Mutation notebook: a minibinder against a DUF218 domain-containing protein from Halobacteria

Target, DUF218 domain-containing protein: MVIVVLGDRLRSDSIHPHLRRRVDTGIEALEATDARYLLFTGAATNPEVPRAECEVMGEYAGSRGVDPERILLEDEAHDTRGNGYFSRLLVDEHAPKTETVSVVSSRMHLRRARYIFEQCFGGRCEIDASYAVDPDPDYDDFTESEIRRLHEEDREFFDKITPGDTDAIRRRLAAGDPAYAWLAGDWE
Starting minibinder: MSRRERVARKLEAYRRYFGPFIRYDERSGIYQINVEGRRFESKTEERFVQYLDELYEEYQRRR

A model of the two together, with the target as the first chain:
Amino acid sequence: MVIVVLGDRLRSDSIHPHLRRRVDTGIEALEATDARYLLFTGAATNPEVPRAECEVMGEYAGSRGVDPERILLEDEAHDTRGNGYFSRLLVDEHAPKTETVSVVSSRMHLRRARYIFEQCFGGRCEIDASYAVDPDPDYDDFTESEIRRLHEEDREFFDKITPGDTDAIRRRLAAGDPAYAWLAGDWE
Amino acid sequence: MSRRERVARKLEAYRRYFGPFIRYDERSGIYQINVEGRRFESKTEERFVQYLDELYEEYQRRR
Repeated sequence: MVIVVLGDRLRSDSIHPHLRRRVDTGIEALEATDARYLLFTGAATNPEVPRAECEVMGEYAGSRGVDPERILLEDEAHDTRGNGYFSRLLVDEHAPKTETVSVVSSRMHLRRARYIFEQCFGGRCEIDASYAVDPDPDYDDFTESEIRRLHEEDREFFDKITPGDTDAIRRRLAAGDPAYAWLAGDWE
Repeated sequence: MSRRERVARKLEAYRRYFGPFIRYDERSGIYQINVEGRRFESKTEERFVQYLDELYEEYQRRR
């Protein structure tokens, strides 16, 4: 089992309260299960902060006593689709026999994130989405209508892709976002 | 950190994100971007980075 904690845009060099709660929830899941790894996913997504989201999360988890050998960092993802795709690659590399992946994010975001991870993993793993972080006063989570709109766009993205087909997902990512254009080079 | 340094730092971050779609013509001094049919150019680094701020936020709303 692998626990995957989705990043959130950094506000400074230090971890902000909501993102800290995502990591704390991931640690709780790690302790409550037989999971071997805590995987933090997210690149540098704030151009004013020269740190990846996963790096800041991993540093905080280490400060909470999590063994560094149990921490995986995924630093290429700039969005939820990237979180799913690149997490799939790391799970295949580091935990090839894993049958379950637990996804940690905000409550509103998890509906969308679960679907994306299901599409990226296909029959490779069961996706558990029971570890939701509720919003707090200083976190501006997605509205219900925003999540429905984004989720419909995710369905369109995956519409003709067989679940688990990482090559097809890779090609679609490379075509749709400049952050992922470098993925096309591996096919040429 | 000065405003000028902040702008330069952000441009470096955006070069990593937008990659080959950002160009700078040393002869003309013009910064250019062309990505998915979105085209913009400017002789000033600050105005160029202001455009990139807006463009980047569009992509980030897909998160």

Every structure here is a computed model, and every effect on binding is an estimate from such models that no experiment has yet tested.

1. Candidate Arg63→Ile. Predicted binding change: a large decrease. Arg63 is the binder's last residue, in the loop after helix 2. In the starting design its side chain forms a salt bridge with target Glu53, hydrogen-bonds to the backbone of target His78 and lies against target Asp79, while its own backbone hydrogen-bonds to target Thr80 and Arg112. The model does not settle on a reliable placement for the mutant, so its new contacts cannot be read. A likely reason for the drop is that isoleucine has neither the charge nor the polar groups to replace what the arginine side chain does beside two acidic residues. The starting design remains the best so far.

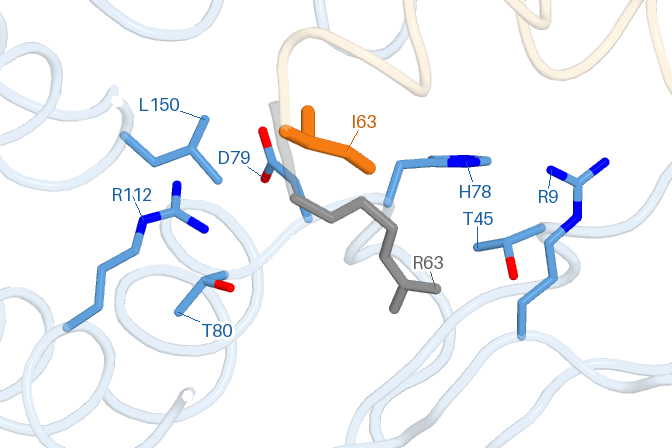
Close-up of Arg63→Ile, with the old side chain in gray, the new one in orange and target residues, among them His78, Asp79, Thr80 and Arg112, in blue. The close-ups each come from a single predicted structure, whose polar contacts are dashed; some don't hold up in repeat predictions, and the text doesn't count them.

2. Entry: Arg6→His/Tyr56→Ser, binder against the target: a large predicted regression from the best design so far. Arg6, on helix 1, starts with a salt bridge to target Glu48. Tyr56, on helix 2, packs against target Thr45 and Pro47, and its side chain hydrogen-bonds to the backbone of Thr45. The mutant's pose is too uncertain to show what replaces these contacts. Serine is small and has no ring to lay against Pro47, which may account for part of the loss, but the two mutations are made together and their shares cannot be separated. The starting design stays in place.

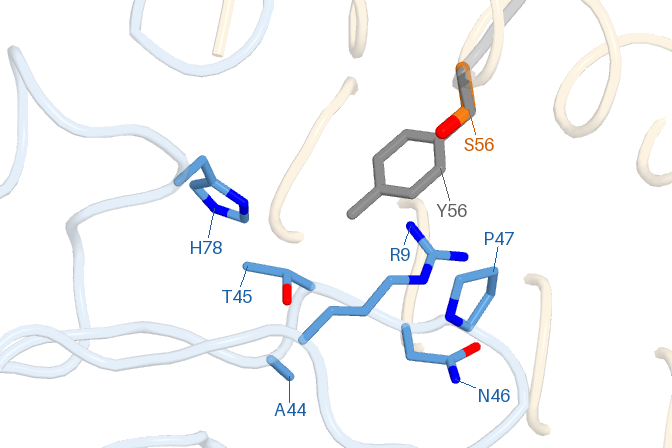
Close-up of Tyr56→Ser, with target residues including Thr45, Asn46 and Pro47.

3. The binder bearing Ala13→Leu is predicted to underperform the best design so far, by a plain margin. Ala13 sits on helix 1, where its small side chain rests on target Pro47. Leucine is larger and just as nonpolar, so it might have been expected to cover more of the proline. The model gives no dependable position for it, however, and the contacts do not explain the decline. The starting design is kept.

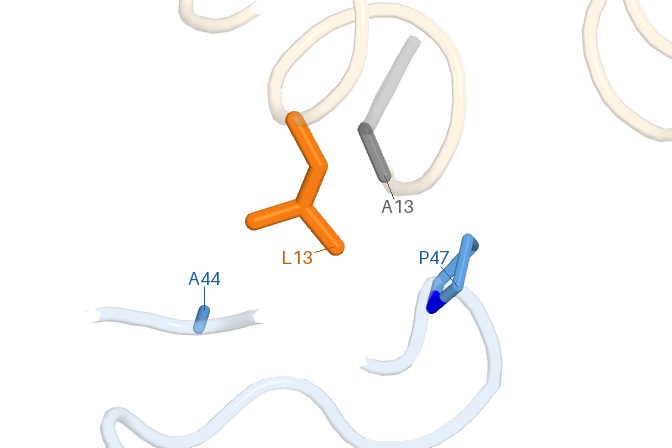
Close-up of Ala13→Leu, with target residues Ala44 and Pro47.

4. Affinity annotation (Arg6→Glu/Tyr14→Asp): a large expected decline from the best design so far. Both positions are on helix 1. Arg6 holds target Glu48 through a salt bridge, and Tyr14 packs on target Pro47. No trustworthy pose emerges for the double mutant. Glutamate at position 6 would bring a negative charge towards the negative Glu48, and this repulsion is a plausible cause, though the loss of the tyrosine ring may matter as much. The pair cannot be untangled here, and the starting design remains the reference.

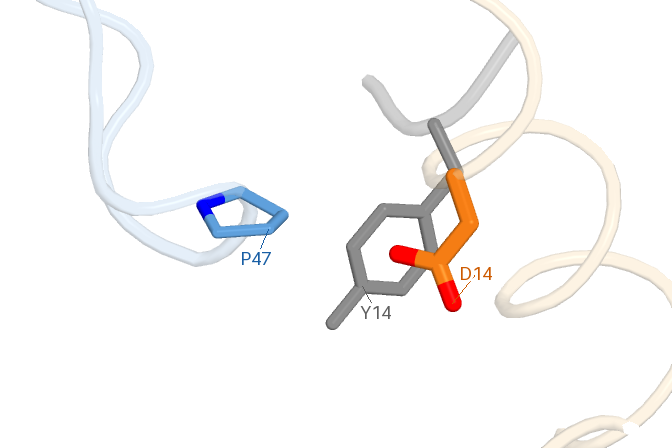
Close-up of Tyr14→Asp, with target residue Pro47.

5. Candidate Glu57→Val/Arg62→Asn. Predicted binding change: a plain decrease. Both residues are on helix 2. Glu57 begins in a salt bridge with target Arg9. The side chain of Arg62 hydrogen-bonds to the backbone of target Gly176, and its backbone hydrogen-bonds to target Arg112. In the mutant the binder settles in a different pose: Val57 now packs on target Thr45 and His78, and Asn62 has no lasting contact with the target. The new nonpolar contacts probably do not repay the lost polar ones, since valine cannot pair with an arginine. Neither mutation can be blamed alone, and the starting design carries on.

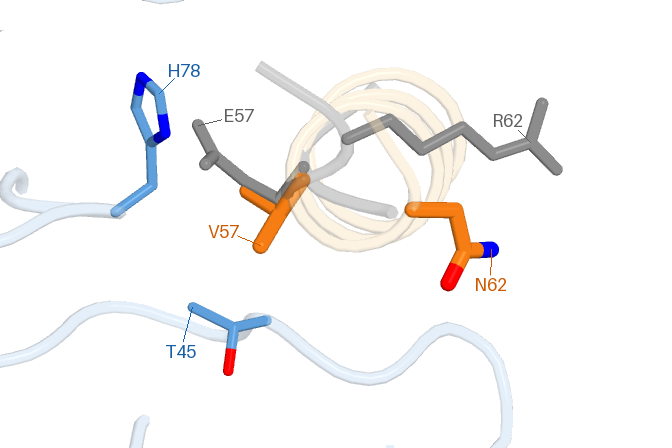
Close-up of Glu57→Val/Arg62→Asn, the old binder laid onto the new pose, with target residues Thr45 and His78.

6. Entry: Phe21→Leu/Val35→Ile/Glu57→Gln, binder against the target: a plain predicted regression from the best design so far. Phe21, in a loop, packs on target Pro178 and Ala181. Val35, on strand 2, also touches Pro178, and Glu57 again supplies the salt bridge to target Arg9. The modeled position of the triple mutant is not firm enough to read. Glutamine is close to glutamate in size but carries no charge, so losing the ionic partner of Arg9 is one reasonable explanation. The two nonpolar swaps could also contribute. The starting design is still the best so far.

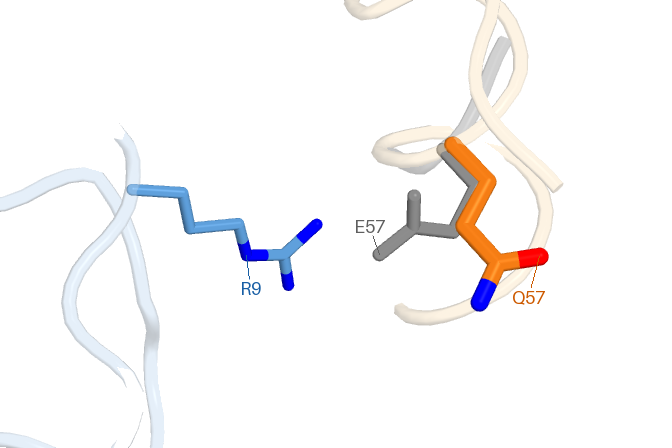
Close-up of Glu57→Gln, the variant laid onto the earlier design's pose, with target residue Arg9.

7. The binder bearing Tyr14→Asp/Arg63→Leu is predicted to underperform the best design so far by a large margin. Tyr14 packs on target Pro47 from helix 1. At the far end of the chain, Arg63 pairs with target Glu53, reaches the backbone of His78 and covers Asp79. The model is unsure where this mutant sits. Aspartate and leucine together remove an aromatic ring and a positive charge from the contact surface, which fits the size of the drop without showing which loss costs more. The starting design is retained.

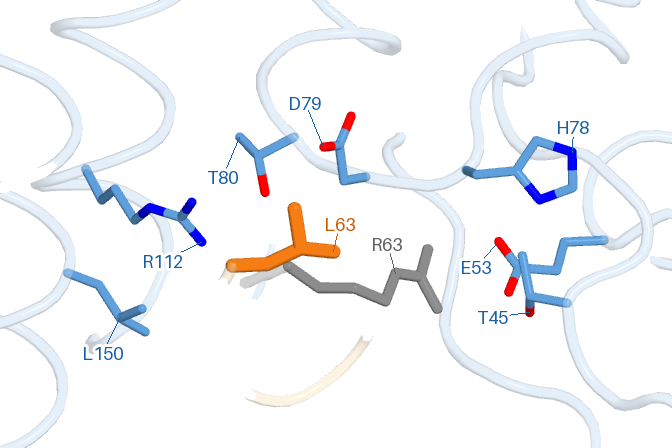
Close-up of Arg63→Leu, the variant laid onto the earlier design's pose, with target residues including Glu53, His78, Asp79 and Arg112.

8. Affinity annotation (Arg63→Gln): a plain expected decline from the best design so far. This is a single mutation, so the effect belongs to position 63. The arginine there has its salt bridge to target Glu53, its side-chain hydrogen bond to the backbone of His78 and its packing on Asp79. Glutamine stays polar but is neutral, and its contacts are left unresolved by an unconvincing pose. The likeliest cause is the missing positive charge next to Glu53 and Asp79. The starting design holds its place.

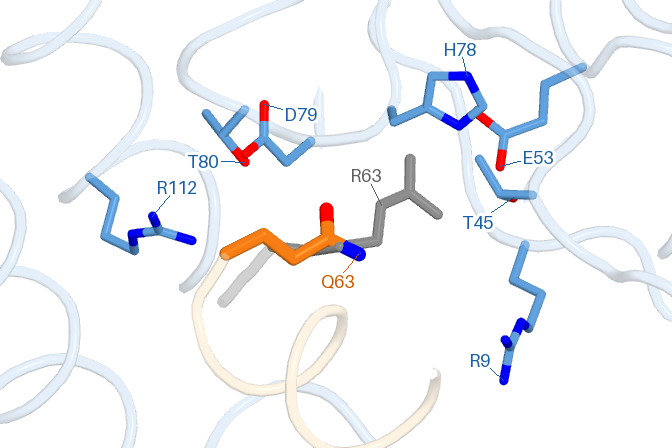
Close-up of Arg63→Gln, with target residues including Glu53, His78, Asp79, Thr80 and Arg112.

9. Candidate Glu57→Tyr. Predicted binding change: a plain decrease. On helix 2, Glu57 forms the salt bridge with target Arg9. Tyrosine gives that up and gains a good deal in exchange: it packs on target His78, Asp79 and Ala179 and hydrogen-bonds to Asp177. The whole binder has shifted to another pose to make these contacts. The richer local contacts evidently do not compensate in the prediction, perhaps because a neutral side chain leaves the charge of Arg9 unpaired. The starting design goes forward.

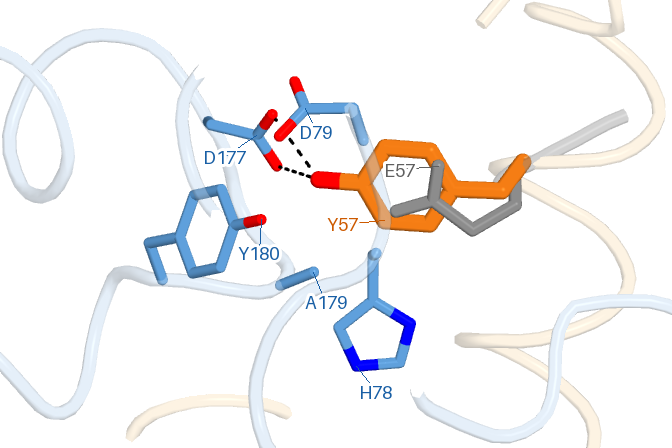
Close-up of Glu57→Tyr, the old binder laid onto the new pose, with target residues including His78, Asp79, Asp177 and Ala179.

10. Entry: Arg9→Met/Ala13→Tyr/Glu36→Asp, binder against the target: a plain predicted improvement on the best design so far. Arg9, on helix 1, packs on target Pro50, and Met9 packs on Glu48 instead. Ala13 touches only Pro47. Tyr13 keeps that contact, adds packing on target Ala44 and hydrogen-bonds to the backbone of Ala44. Glu36, in a loop, grazes target Ala175 and Gly176, and Asp36 makes no lasting contact. The clearest gain is at position 13, where tyrosine offers both a broad ring and a polar hydroxyl, but the three mutations are not tested apart. This triple mutant becomes the best design so far.

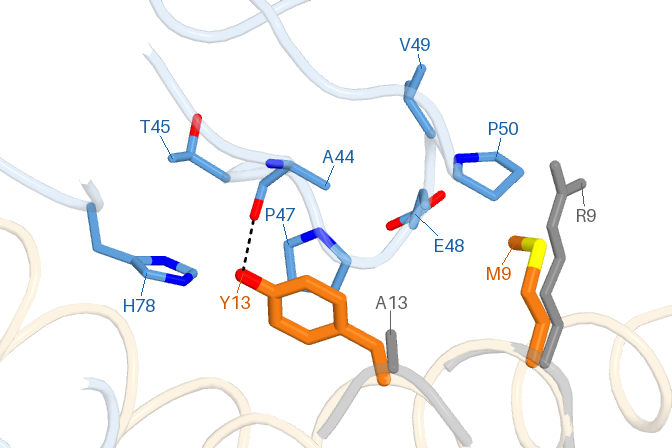
Close-up of Arg9→Met and Ala13→Tyr, with target residues including Ala44, Pro47, Glu48 and Pro50.

11. The binder bearing Arg6→Leu/Lys43→Arg is predicted to outperform the best design so far, by a plain margin. Arg6 both packs on target Glu48 and forms a salt bridge with it. Leu6 keeps the packing and loses the salt bridge. Residue 43, in a loop, has no steady contact with the target as lysine or as arginine. On contacts alone this looks like a loss, so they do not explain the gain. They suggest only that the salt bridge from position 6 is dispensable. Both mutations are carried forward in the new best design.

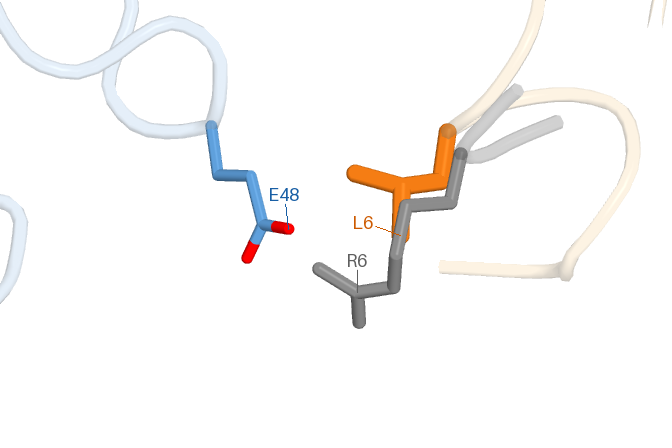
Close-up of Arg6→Leu, with target residue Glu48.

12. Affinity annotation (Tyr13→Lys/Tyr59→Arg/Arg63→Lys): a large expected decline from the best design so far. Tyr13 packs on target Ala44 and Pro47 and hydrogen-bonds to the backbone of Ala44. Tyr59, on helix 2, packs on target Pro178. Arg63 lies on His78 and Asp79, its side chain hydrogen-bonding to the backbone of His78 and its backbone to Arg112. The mutant's placement is again too doubtful to interpret. Swapping two aromatic rings for charged chains over prolines probably hurts. Lysine keeps the charge at position 63, but its own effect is hidden among the three. The previous best design stands.

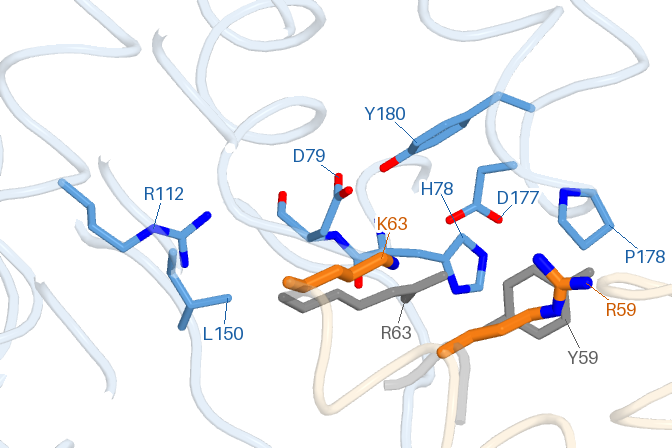
Close-up of Tyr59→Arg and Arg63→Lys, the variant laid onto the earlier design's pose, with target residues including His78, Asp79, Arg112 and Pro178.

13. Candidate Tyr56→His. Predicted binding change: a plain increase. Tyr56 packs on target Pro47 from helix 2 and hydrogen-bonds through its side chain to the backbone of Thr45. His56 keeps the packing on Pro47 but not the hydrogen bond, and elsewhere the binder's Arg63 no longer packs on target His78. The listed contacts shrink while the prediction improves, so they do not account for the result. What persists is an aromatic ring against Pro47. This single mutation gives the new best design.

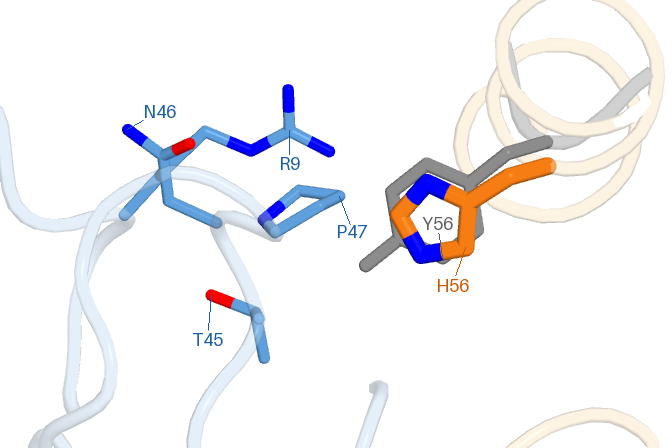
Close-up of Tyr56→His, with target residues Arg9, Thr45, Asn46 and Pro47.

14. Entry: Glu54→Asp, binder against the target: essentially no predicted change from the best design so far. Residue 54 is on helix 2 and has no steady contact with the target, either before or after the mutation. Aspartate is one carbon shorter and keeps the negative charge, so a neutral outcome is unsurprising at a place that does not meet the target. The mutation is not carried forward.

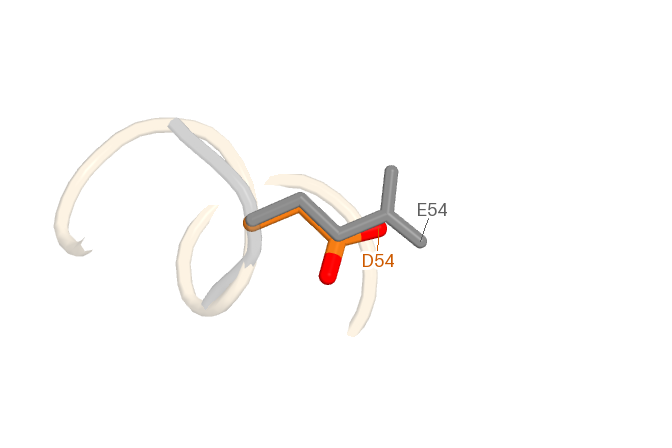
Close-up of Glu54→Asp, where no target residue is close enough to be drawn.

15. The binder bearing Tyr17→Phe/Phe18→Asn/Tyr59→Trp is predicted to underperform the best design so far by a large margin. Tyr17, on helix 1, packs on target His78, Pro178 and Ala179, hydrogen-bonds to Asp177 and shares a backbone-to-backbone hydrogen bond with Ala179. Phe17 keeps only the packing on His78. Phe18 packs on Pro178, which Asn18 hardly meets, while Trp59 still covers that proline as Tyr59 does. The side chains of His56 and Arg63 gain hydrogen bonds to the backbones of Thr45 and His78, apparently too little to compensate. Phenylalanine lacks the hydroxyl needed to bond with Asp177, a probable part of the loss, though the three mutations cannot be ranked. The previous best design is unchanged.

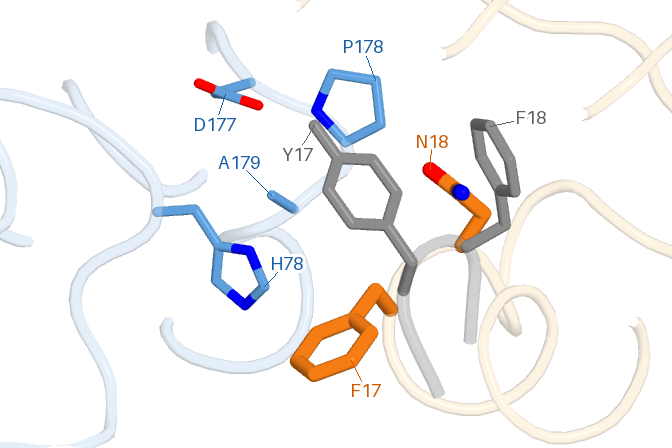
Close-up of Tyr17→Phe and Phe18→Asn, with target residues His78, Asp177, Pro178 and Ala179.

The overall best is therefore the candidate from paragraph 13, which carries Arg6→Leu, Arg9→Met, Ala13→Tyr, Glu36→Asp, Lys43→Arg and Tyr56→His. It is predicted to bind far better than the starting design, with a confidently modeled interface.

Final minibinder: MSRRELVAMKLEYYRRYFGPFIRYDERSGIYQINVDGRRFESRTEERFVQYLDELHEEYQRRR

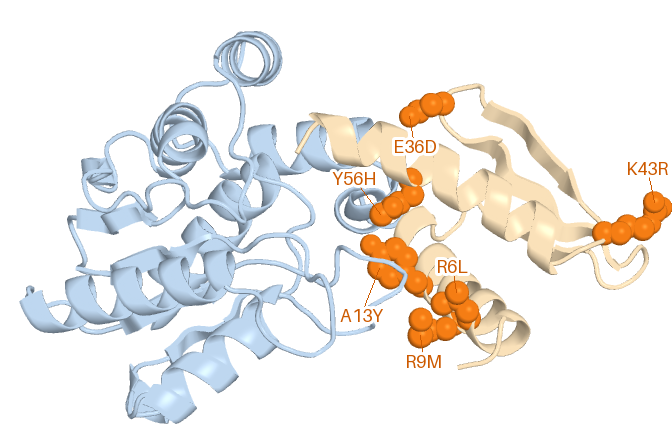
The whole final complex, with the target in pale blue, the binder in pale orange and the side chains that differ from the start as orange spheres.

What this target wants, as far as the predictions go, is aromatic and nonpolar cover over its prolines, framed by a few well-placed charges. Around target Pro47, the predictions favor tyrosine at binder position 13, though it arrived in company. Leucine there, tested alone, is disfavored. Position 56 favors an aromatic ring, with histidine ahead of tyrosine, and position 14 is best left as tyrosine, since aspartate appears only in losing combinations. Near Glu48, leucine at 6 and methionine at 9 belong to improved designs, while glutamate at 6 is a poor prospect. Lys10, never varied, pairs with Glu48 and is sensibly kept.

Around target Pro178, the binder gathers Tyr17, Phe18, Phe21, Val35 and Tyr59. Every candidate that alters any of them is predicted to do worse, always with several mutations at once, so the advice is to preserve the group rather than to rank its members.

The charged positions look least forgiving. Glu57 faces target Arg9, and tyrosine alone there is unfavorable, as are the combinations containing valine or glutamine. Arg63 sits by Asp79, and neither isoleucine nor glutamine replaces it. Arg62 deserves the same caution, on thinner evidence. The predictions advise against neutral side chains at 57 and 63, and against acids or small polar residues where a ring covers a proline.